Substitutions in a minibinder against a Flavobacteriaceae beta-propeller protein

The target was a beta-propeller repeat-containing protein from Flavobacteriaceae.

Target sequence: MKTQIKLLALLLICFSYSCSKDDDASDKEESVTDVYAVGYESDGTKNIAKTWKNGVATSLTNGANDANAASVHVVGEDVYVAGNENNVAVIWKNGIKTPLTDGSRPVFVFSVFVSGSDVYAAGMEVFPLSNGERYTARLWKNGVGITLNENKEHAWATSVYVHGNDVYVAGYEADPTTKKFVAKIWKNGMATALTNNLSGSTASAVFVSGTDVYVAGSDFIKGKSVAFIWKNGVATQLSNGTTDATATSVFVSNNNVYVAGSVNDPNQNRIPTLWKNNFPTKSFTKGIDPNANSVFVMDNDVYIGGSETKVATIWKNEQAIKLTDGTYKAQVNSVFVTKK

Starting binder sequence: MSFKELSREEKFEIFRIIRAVMKSIKRPDFFQEYYFYMFELKAEFGLEDDELMEKLIRDAFSILMEMLRGGGIDEKEFDKRFNKLVEKFLKLS

In silico complex, binder last:
């Protein structure tokens, strides 16, 4: 009785009022952090495109078709998600679907970026030729697509970032002479190669901080995929090249550069890796078959989205937050964090 | 050398390697990784100029694209589609 009365008194006394919506000035000065993740979760037969907001799941699709959410961008209260439902590229705005394509051609969407009222998406669409087909790098602005291919070769657009009036797209295009893929950055449709045309390279993500343009990707060196970061076209090698490695996401905050990707161990197991200012941090995964697909930084908190042990996972400062129960395979492809 | 001229054992080794490469790829931005391994596979068997081998590589990639476009690979559906691919190319050869 005495212990239970003390516990009840503690539960009835909310001195912090942090659980209250009252008009305390200190409460109004505290910001609210919202963590968004997107990806998929299987239902046992079909993949369901999913969003998670602060760990709470919402289905974007009903399971009639395989679907995936590739990228999320949040502006105010509006949540924009780009992805695929079957052979259709889609934008979901607050769960409401708008197709980018008519479903007549194979397509991927990898990236969404919102600037003011303009919605940008980057991807690849397969177009017929008189003799075969071409993978075309596509940039959609408000549902209207353009082709970024500099020449008549295969190209992918993997990431879009808008800074001021400038639209940056990272990706890769096959060289017409060597047929090797070359990592490229398009600025307002004008391509710049990040590597020579001999080795084979990809660009997976772009981030713009002030006047600095960062691209994360890979280059093949001596038969290995090697993780790289380009800053204004200047290459820095992130992995040592003894095993395969990839760089898949980049984020810049307070003059710190964060890159997420992976480095294989000597037994060819994938080890998700975070580089901070070009140096790898400690391993943060504990599960089976781990992946890291996206990095986002808010203040000094580092959020990485991916999966391990079939579980869609966010690592916040290396601490795992499970979004699914592991019954069916699930994955986070993209994380976005807001602070109001 | 041509894919038709390969022994049954060699054809199944190629299918096994393609299957293993496809299952190792986890992300939709995989295109260069897949084609890098397929280039190496063609060189291993002397099939750089073989039209049937090129068609096999392209058809396998199409399956991979379809499955990764909808998220991850469902093992049961992958096995079903890959087995149909094997049957198709055994009949063509």
């Amino acid at each position: 009785m005495k212990t239970q009365i003390k516990l009840l008194a503690l539960l009835l006394i909310c001195f912090s009022y942090s659980c209250s919506k009252d008009d305390d000035a200190s409460d109004k000065e505290e910001s609210v952090t919202d963590v968004y993740a997107v990806g998929y979760e299987s239902d046992g037969t079909k993949n369901i495109a999913k969003t998670w907001k602060n760990g709470v799941a919402t289905s974007l699709t009903n399971g009639a078709n395989d679907a995936n959410a590739a990228s999320v961008h949040v502006v105010g209260e509006d949540v924009y998600v780009a992805g695929n439902e079957n052979n259709v590229a889609v934008i979901w705005k607050n769960g409401i679907k708008t197709p980018l394509t008519d479903g007549s051609r194979p397509v991927f969407v990898f990236s969404v970026f919102v600037s003011g009222s303009d919605v940008y998406a980057a991807g690849m669409e397969v177009f017929p030729l008189s003799n075969g087909e071409r993978y075309t790098a596509r940039l959609w602005k408000n549902g209207v697509g353009i082709t970024l291919n500099e020449n008549k070769e295969h190209a992918w657009a993997t990431s879009v970032y808008v800074h001021g009036n400038d639209v940056y797209v990272a990706g890769y295009e096959a060289d017409p002479t060597t047929k090797k893929f070359v990592a490229k950055i398009w600025k307002n449709g004008m391509a710049t190669a990040l590597t020579n045309n001999l080795s084979g390279s990809t660009a997976s993500a772009v981030f713009v901080s002030g006047t600095d343009v960062y691209v994360a990707g890979s280059d093949f060196i001596k038969g290995k995929s090697v993780a790289f970061i380009w800053k204004n076209g200047v290459a820095t090698q992130l992995s040592n090249g003894t095993t395969d490695a990839t760089a898949t996401s980049v984020f810049v905050s307070n003059n710190n550069v964060y890159v997420a990707g992976s480095v294989n161990d000597p037994n060819q197991n994938r080890i998700p890796t975070l580089w901070k200012n070009n140096f790898p941090t400690k391993s943060f995964t504990k599960g089976i078959d781990p992946n890291a697909n996206s990095v986002f930084v808010m203040d000094n908190d580092v959020y990485i989205g991916g999966s391990e042990t079939k579980v869609a996972t966010i690592w916040k400062n290396e601490q795992a937050i499970k979004l699914t129960d592991g019954t069916y395979k699930a994955q986070v492809n993209s994380v976005f964090v807001t602070k109001k | 050398m041509s894919f038709k001229e390969l022994s049954r054992e060699e054809k199944f080794e190629i299918f096994r390697i393609i299957r293993a490469v496809m299952k190792s790829i986890k992300r939709p931005d995989f295109f260069q990784e897949y084609y890098f391994y397929m280039f190496e596979l063609k060189a291993e068997f002397g099939l750089e100029d073989d039209e049937l081998m090129e068609k096999l590589i392209r058809d396998a990639f199409s399956i991979l694209m379809e499955m990764l476009r909808g998220g991850g690979i469902d093992e049961k559906e992958f096995d079903k589609r890959f087995n149909k691919l094997v049957e198709k190319f055994l009949k063509l050869s």

All structures and binding outcomes described here were predicted by computation, not measured.

1. The first round applied Y37H and G71H to the starting design, which served as the initial reference. Binder Y37, in helix 2, hydrogen-bonded to target D244, while loop residue G71 only grazed target Y40, N47 and N68. Put simply, the pair was predicted to make the binder hold the target far less tightly, and it was discarded. The variant could not be placed reliably on the target. The shorter histidine may have failed to reach D244, or the loop may have needed the flexibility of glycine, but the two effects could not be separated.

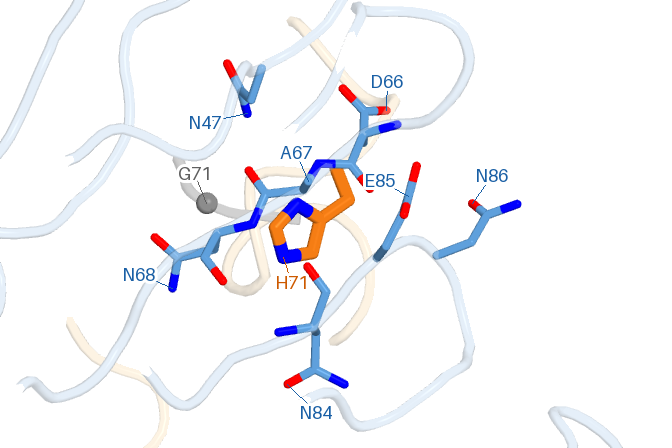
Binder G71H laid onto the reference pose, with the old residue in gray, the new side chain in orange and target residues, including N47, D66 and N68, in blue. The close-ups each come from a single predicted structure, whose polar contacts are dashed; the text counts only contacts that most of the models share.

2. L68K replaced a leucine in binder helix 3 that rested against target F108. Predicted affinity decreased sharply relative to the reference, and leucine was retained. No dependable model of the complex emerged. A charged amine is costly to remove from water, so lysine probably suited this aromatic surface poorly, although it could also have disturbed the binder's own packing.

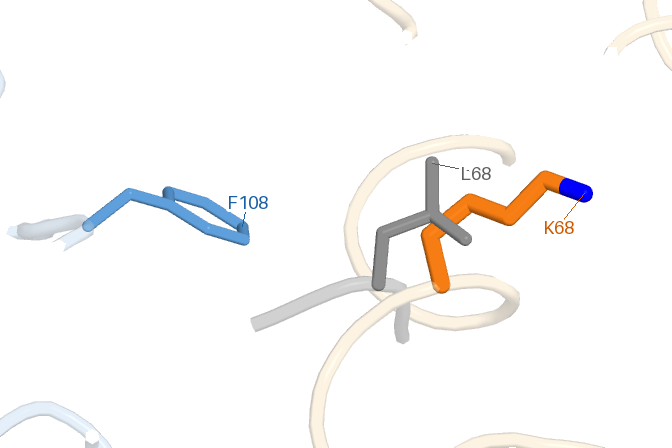
Binder L68K beside target F108.

3. D29F and G72M changed two binder loop positions together. D29 lightly brushed target F110, Y172 and S204, and the backbone of G72 hydrogen-bonded to target N47. In terms of predicted binding, the pair made the binder far inferior to the reference, and neither substitution was kept. The bound arrangement was too uncertain for new contacts to be assigned. Both substitutions added hydrophobic bulk close to the target, making crowding plausible, but either could have been responsible.

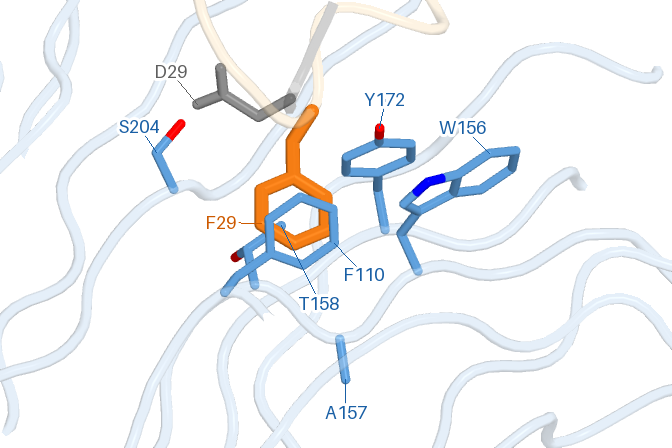
Binder D29F laid onto the reference pose, near target F110, W156, Y172 and S204.

4. F36W enlarged an aromatic residue in binder helix 2 that lay against target F220 and G223. Next to the reference, the variant was predicted to bind about equally well, so F36 stayed. The tryptophan kept the contact with target F220, left G223 and reached G200, S201, T202 and S218. Binder Y35, F39 and E40 also gained contacts with target W156, F181 and F220, respectively. This wider footprint brought no evident benefit, suggesting that phenylalanine already supplied the useful packing.

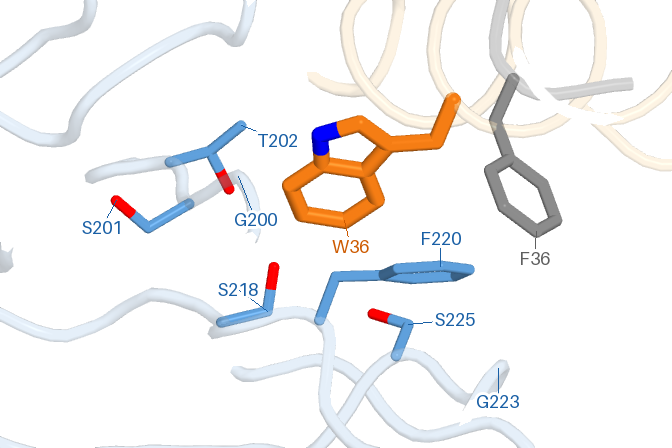
Binder F36W among target G200, S201, T202, S218, F220 and G223.

5. E77K reversed the charge of a residue in binder helix 4 that had no persistent contact with the target. Carrying E77K, the binder was predicted to bind better, and it became the reference. The lysine formed a salt bridge with target D66 and a hydrogen bond to the backbone of target T45. Elsewhere, binder Q32 gained a hydrogen bond to the backbone of target T202, and binder R69 packed against target N87. Placing a positive rather than a negative charge near D66 probably outweighed any repulsion from the nearby target K46.

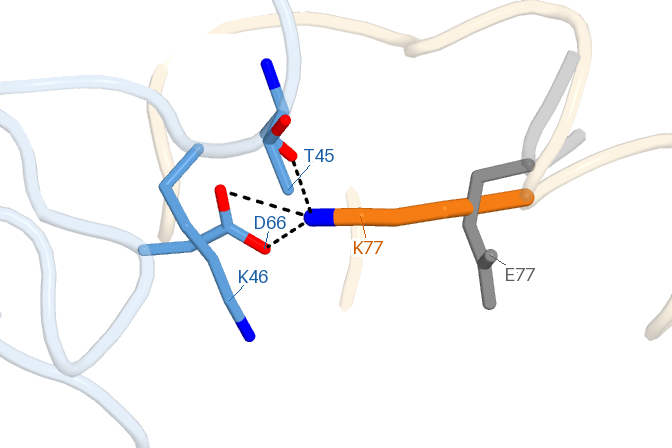
Binder E77K with target T45, K46 and D66.

6. F31V and Q32I altered adjacent residues of binder helix 2. F31 contacted an aromatic cluster of target Y135, W156, Y172 and F181. Q32 hydrogen-bonded to the target backbone at F181, S201 and T202, and packed against those residues and F220. In short, the binder was expected to hold the target about as tightly as before, and the pair was not adopted. Valine retained only target W156, whereas isoleucine met W156, Y172, F181 and T202 without the hydrogen bonds. Hydrophobic packing at position 32 may have offset what was lost at 31, though neither substitution was tested alone.

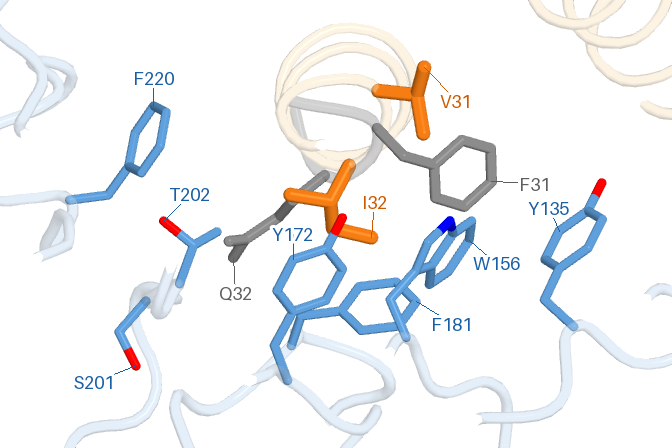
Binder F31V and Q32I with target Y135, W156, Y172, F181 and T202.

7. Y35F removed the hydroxyl from a tyrosine in binder helix 2 that hydrogen-bonded to target Y135 and leaned on both Y135 and F181. Computed affinity increased relative to the reference, and Y35F was carried forward with E77K. The phenylalanine kept both packing partners and added target W156, which binder F31 relinquished. Binder E33 also gained a salt bridge with target R270. The hydroxyl may have cost more to accommodate among these rings than its hydrogen bond returned.

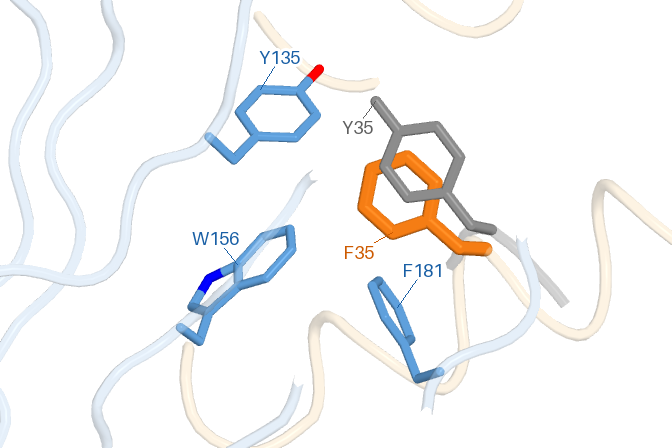
Binder Y35F against target Y135, W156 and F181.

8. M65V shortened a residue in binder helix 3 that spanned target F108 and V126. For binding the target, the substitution was predicted to make the binder inferior to the reference, and methionine was kept. Valine still met F108 but no longer reached V126. The salt bridge between binder E33 and target R270 was also lost, although binder D29 and F31 gained contacts with target F110 and W156, respectively. The long, flexible methionine probably covered this hydrophobic patch better, and beta-branched valine is also less favorable in a helix.

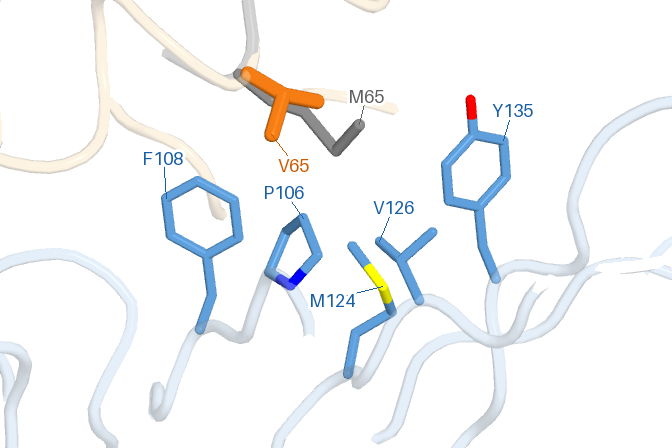
Binder M65V near target F108, M124 and V126.

9. G72S added a small polar side chain to a binder loop residue that, in this reference, made only glancing contact with target Y40 and N47. Compared with the reference, the variant bound about equally well in the prediction and was not taken forward. Serine packed against Y40 and hydrogen-bonded to N47, while binder K77 lost its salt bridge with target D66. The position apparently had room for a small side chain, but the loss elsewhere may have canceled the local gain.

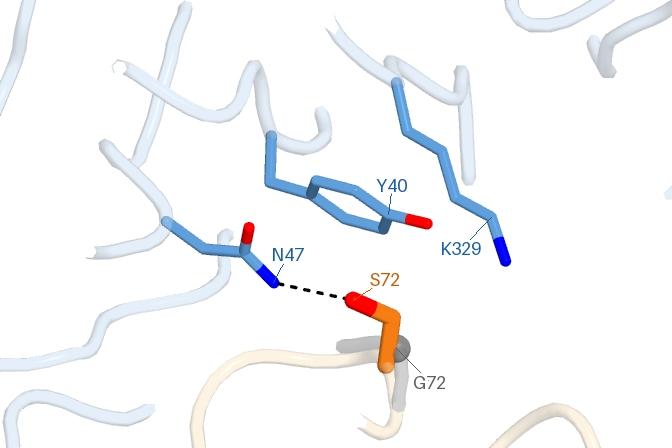
Binder G72S with target Y40, N47 and K329.

10. R69S cut back an arginine in binder helix 3 that lay across target N84, N86, N87 and F108. With R69S, the binder was predicted to bind worse than the reference, which remained in place. Serine kept the contact with F108 but lost the asparagines. Arginine's long aliphatic stem and polar tip probably let it cover both the aromatic ring and the neighboring polar surface, a span beyond serine's reach.

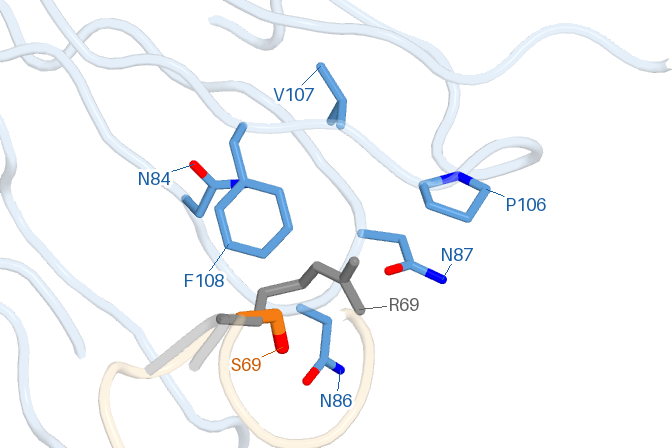
Binder R69S with target N84, N86, N87 and F108.

11. R69G removed the same binder side chain entirely from its place against target N84, N86, N87 and F108. Put simply, the binder was predicted to stick far less tightly than the reference, and arginine was again retained. Glycine made only marginal contact with target A67, N68, N84 and F108. The larger penalty than with serine may have reflected both the loss of the remaining F108 packing and the tendency of glycine to destabilize helices.

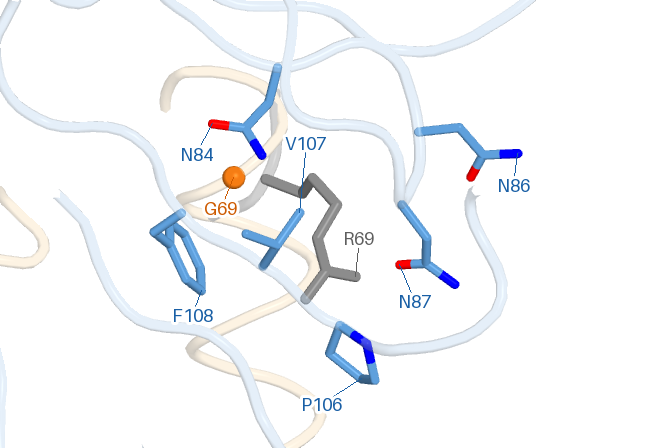
Binder R69G with target N84, N86, N87 and F108.

12. Q32G and E33H were introduced together in binder helix 2. In the reference, Q32 rested on target Y172, F181 and T202, and E33 formed a salt bridge with target R270. Predicted affinity increased, and the variant became the new reference. The backbone of G32 hydrogen-bonded to target Y172, while H33 hydrogen-bonded to target S218 and S225 and packed against F220 and T246. Binder K26 gained a salt bridge with target D289 and also contacted the like-charged R270. Glycine may have allowed a closer approach while histidine offered both a ring and polar atoms to a mixed surface, but neither could be credited alone.

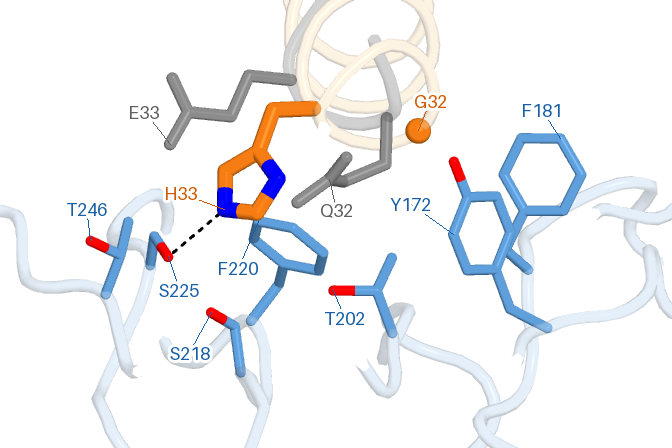
Binder Q32G and E33H with target Y172, S218, F220, S225 and T246.

13. F35D put a carboxylate in place of the ring in binder helix 2 that contacted target Y135, W156 and F181. In terms of predicted binding, the variant was on par with the reference, and F35 was kept. Aspartate touched only F181, but binder F61 picked up target W156 and binder M65 picked up target Y135. These residues may have compensated for the missing ring. Together with round 7, this suggested that losing the tyrosine hydroxyl mattered more than having an aromatic residue here, although the two rounds used different references.

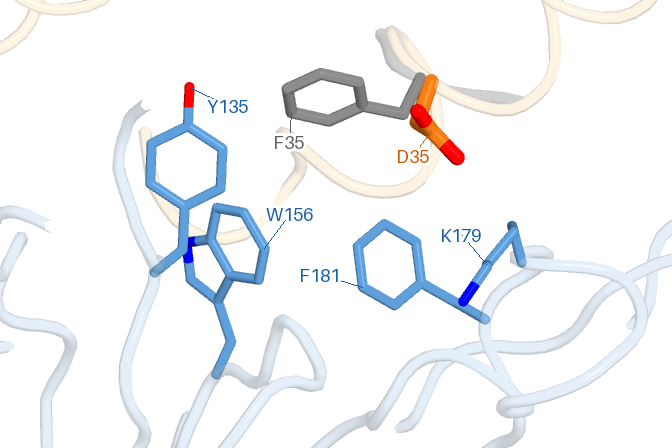
Binder F35D near target Y135, W156, K179 and F181.

14. G70M added a long side chain to a binder loop residue whose backbone hydrogen-bonded to target N47. Next to the reference, the variant was predicted to bind worse, and it was dropped. Methionine preserved that bond and packed against target D66. Binder G71 gained a backbone hydrogen bond to target Y40, while binder R27 lost its bond to the backbone of target N293. These contacts did not clearly explain the decline; the loop may have favored a conformation most accessible to glycine.

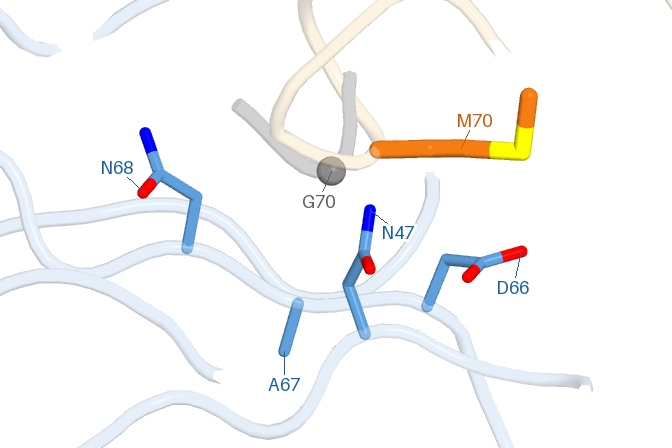
Binder G70M with target N47, D66, A67 and N68.

The best design overall was the reference established in round 12. It carried Q32G, E33H, Y35F and E77K and was predicted to bind far better than the starting design, with a confidently modeled interface.

Final binder sequence: MSFKELSREEKFEIFRIIRAVMKSIKRPDFFGHYFFYMFELKAEFGLEDDELMEKLIRDAFSILMEMLRGGGIDEKKFDKRFNKLVEKFLKLS

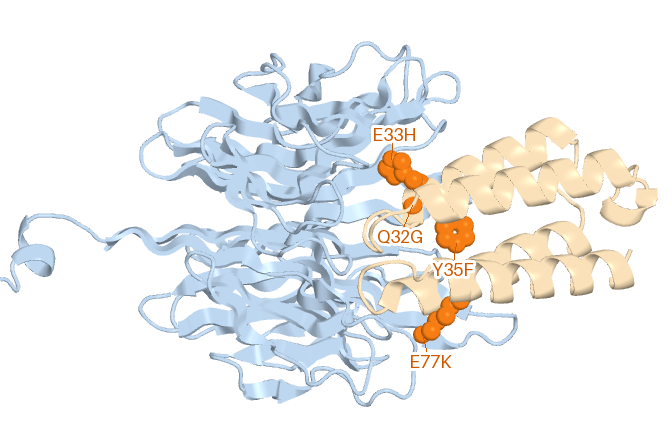
The whole final complex, with the target in pale blue, the binder in pale orange and the side chains that differ from the start as orange spheres.

The predictions favored a binder that covered the target's aromatic surface with side chains of sufficient reach. In helix 3, this meant a long hydrophobic residue at 65 against target F108 and V126, leucine rather than lysine at 68, and arginine at 69 extending to target N86. Binder P28, F31, F35, F36 and F61 also met target aromatic residues in the final model. Of these, position 35 tolerated aspartate and position 36 gained nothing from a larger ring, while P28 and F61 were not varied.

Around this surface, the predictions favored a positive charge at binder position 77 near target D66, phenylalanine over tyrosine at 35, and glycine at 32 paired with histidine at 33, facing target Y172 and the region around S218 and F220. They disfavored shortening binder residues 65 or 69, placing lysine at 68 and replacing glycine with methionine at 70. The pairs Y37H with G71H and D29F with G72M were strongly disfavored, so the cautious choice was to retain binder D29 and Y37 and keep loop positions 70 to 72 small. Additional contacts alone did not reliably improve predicted binding.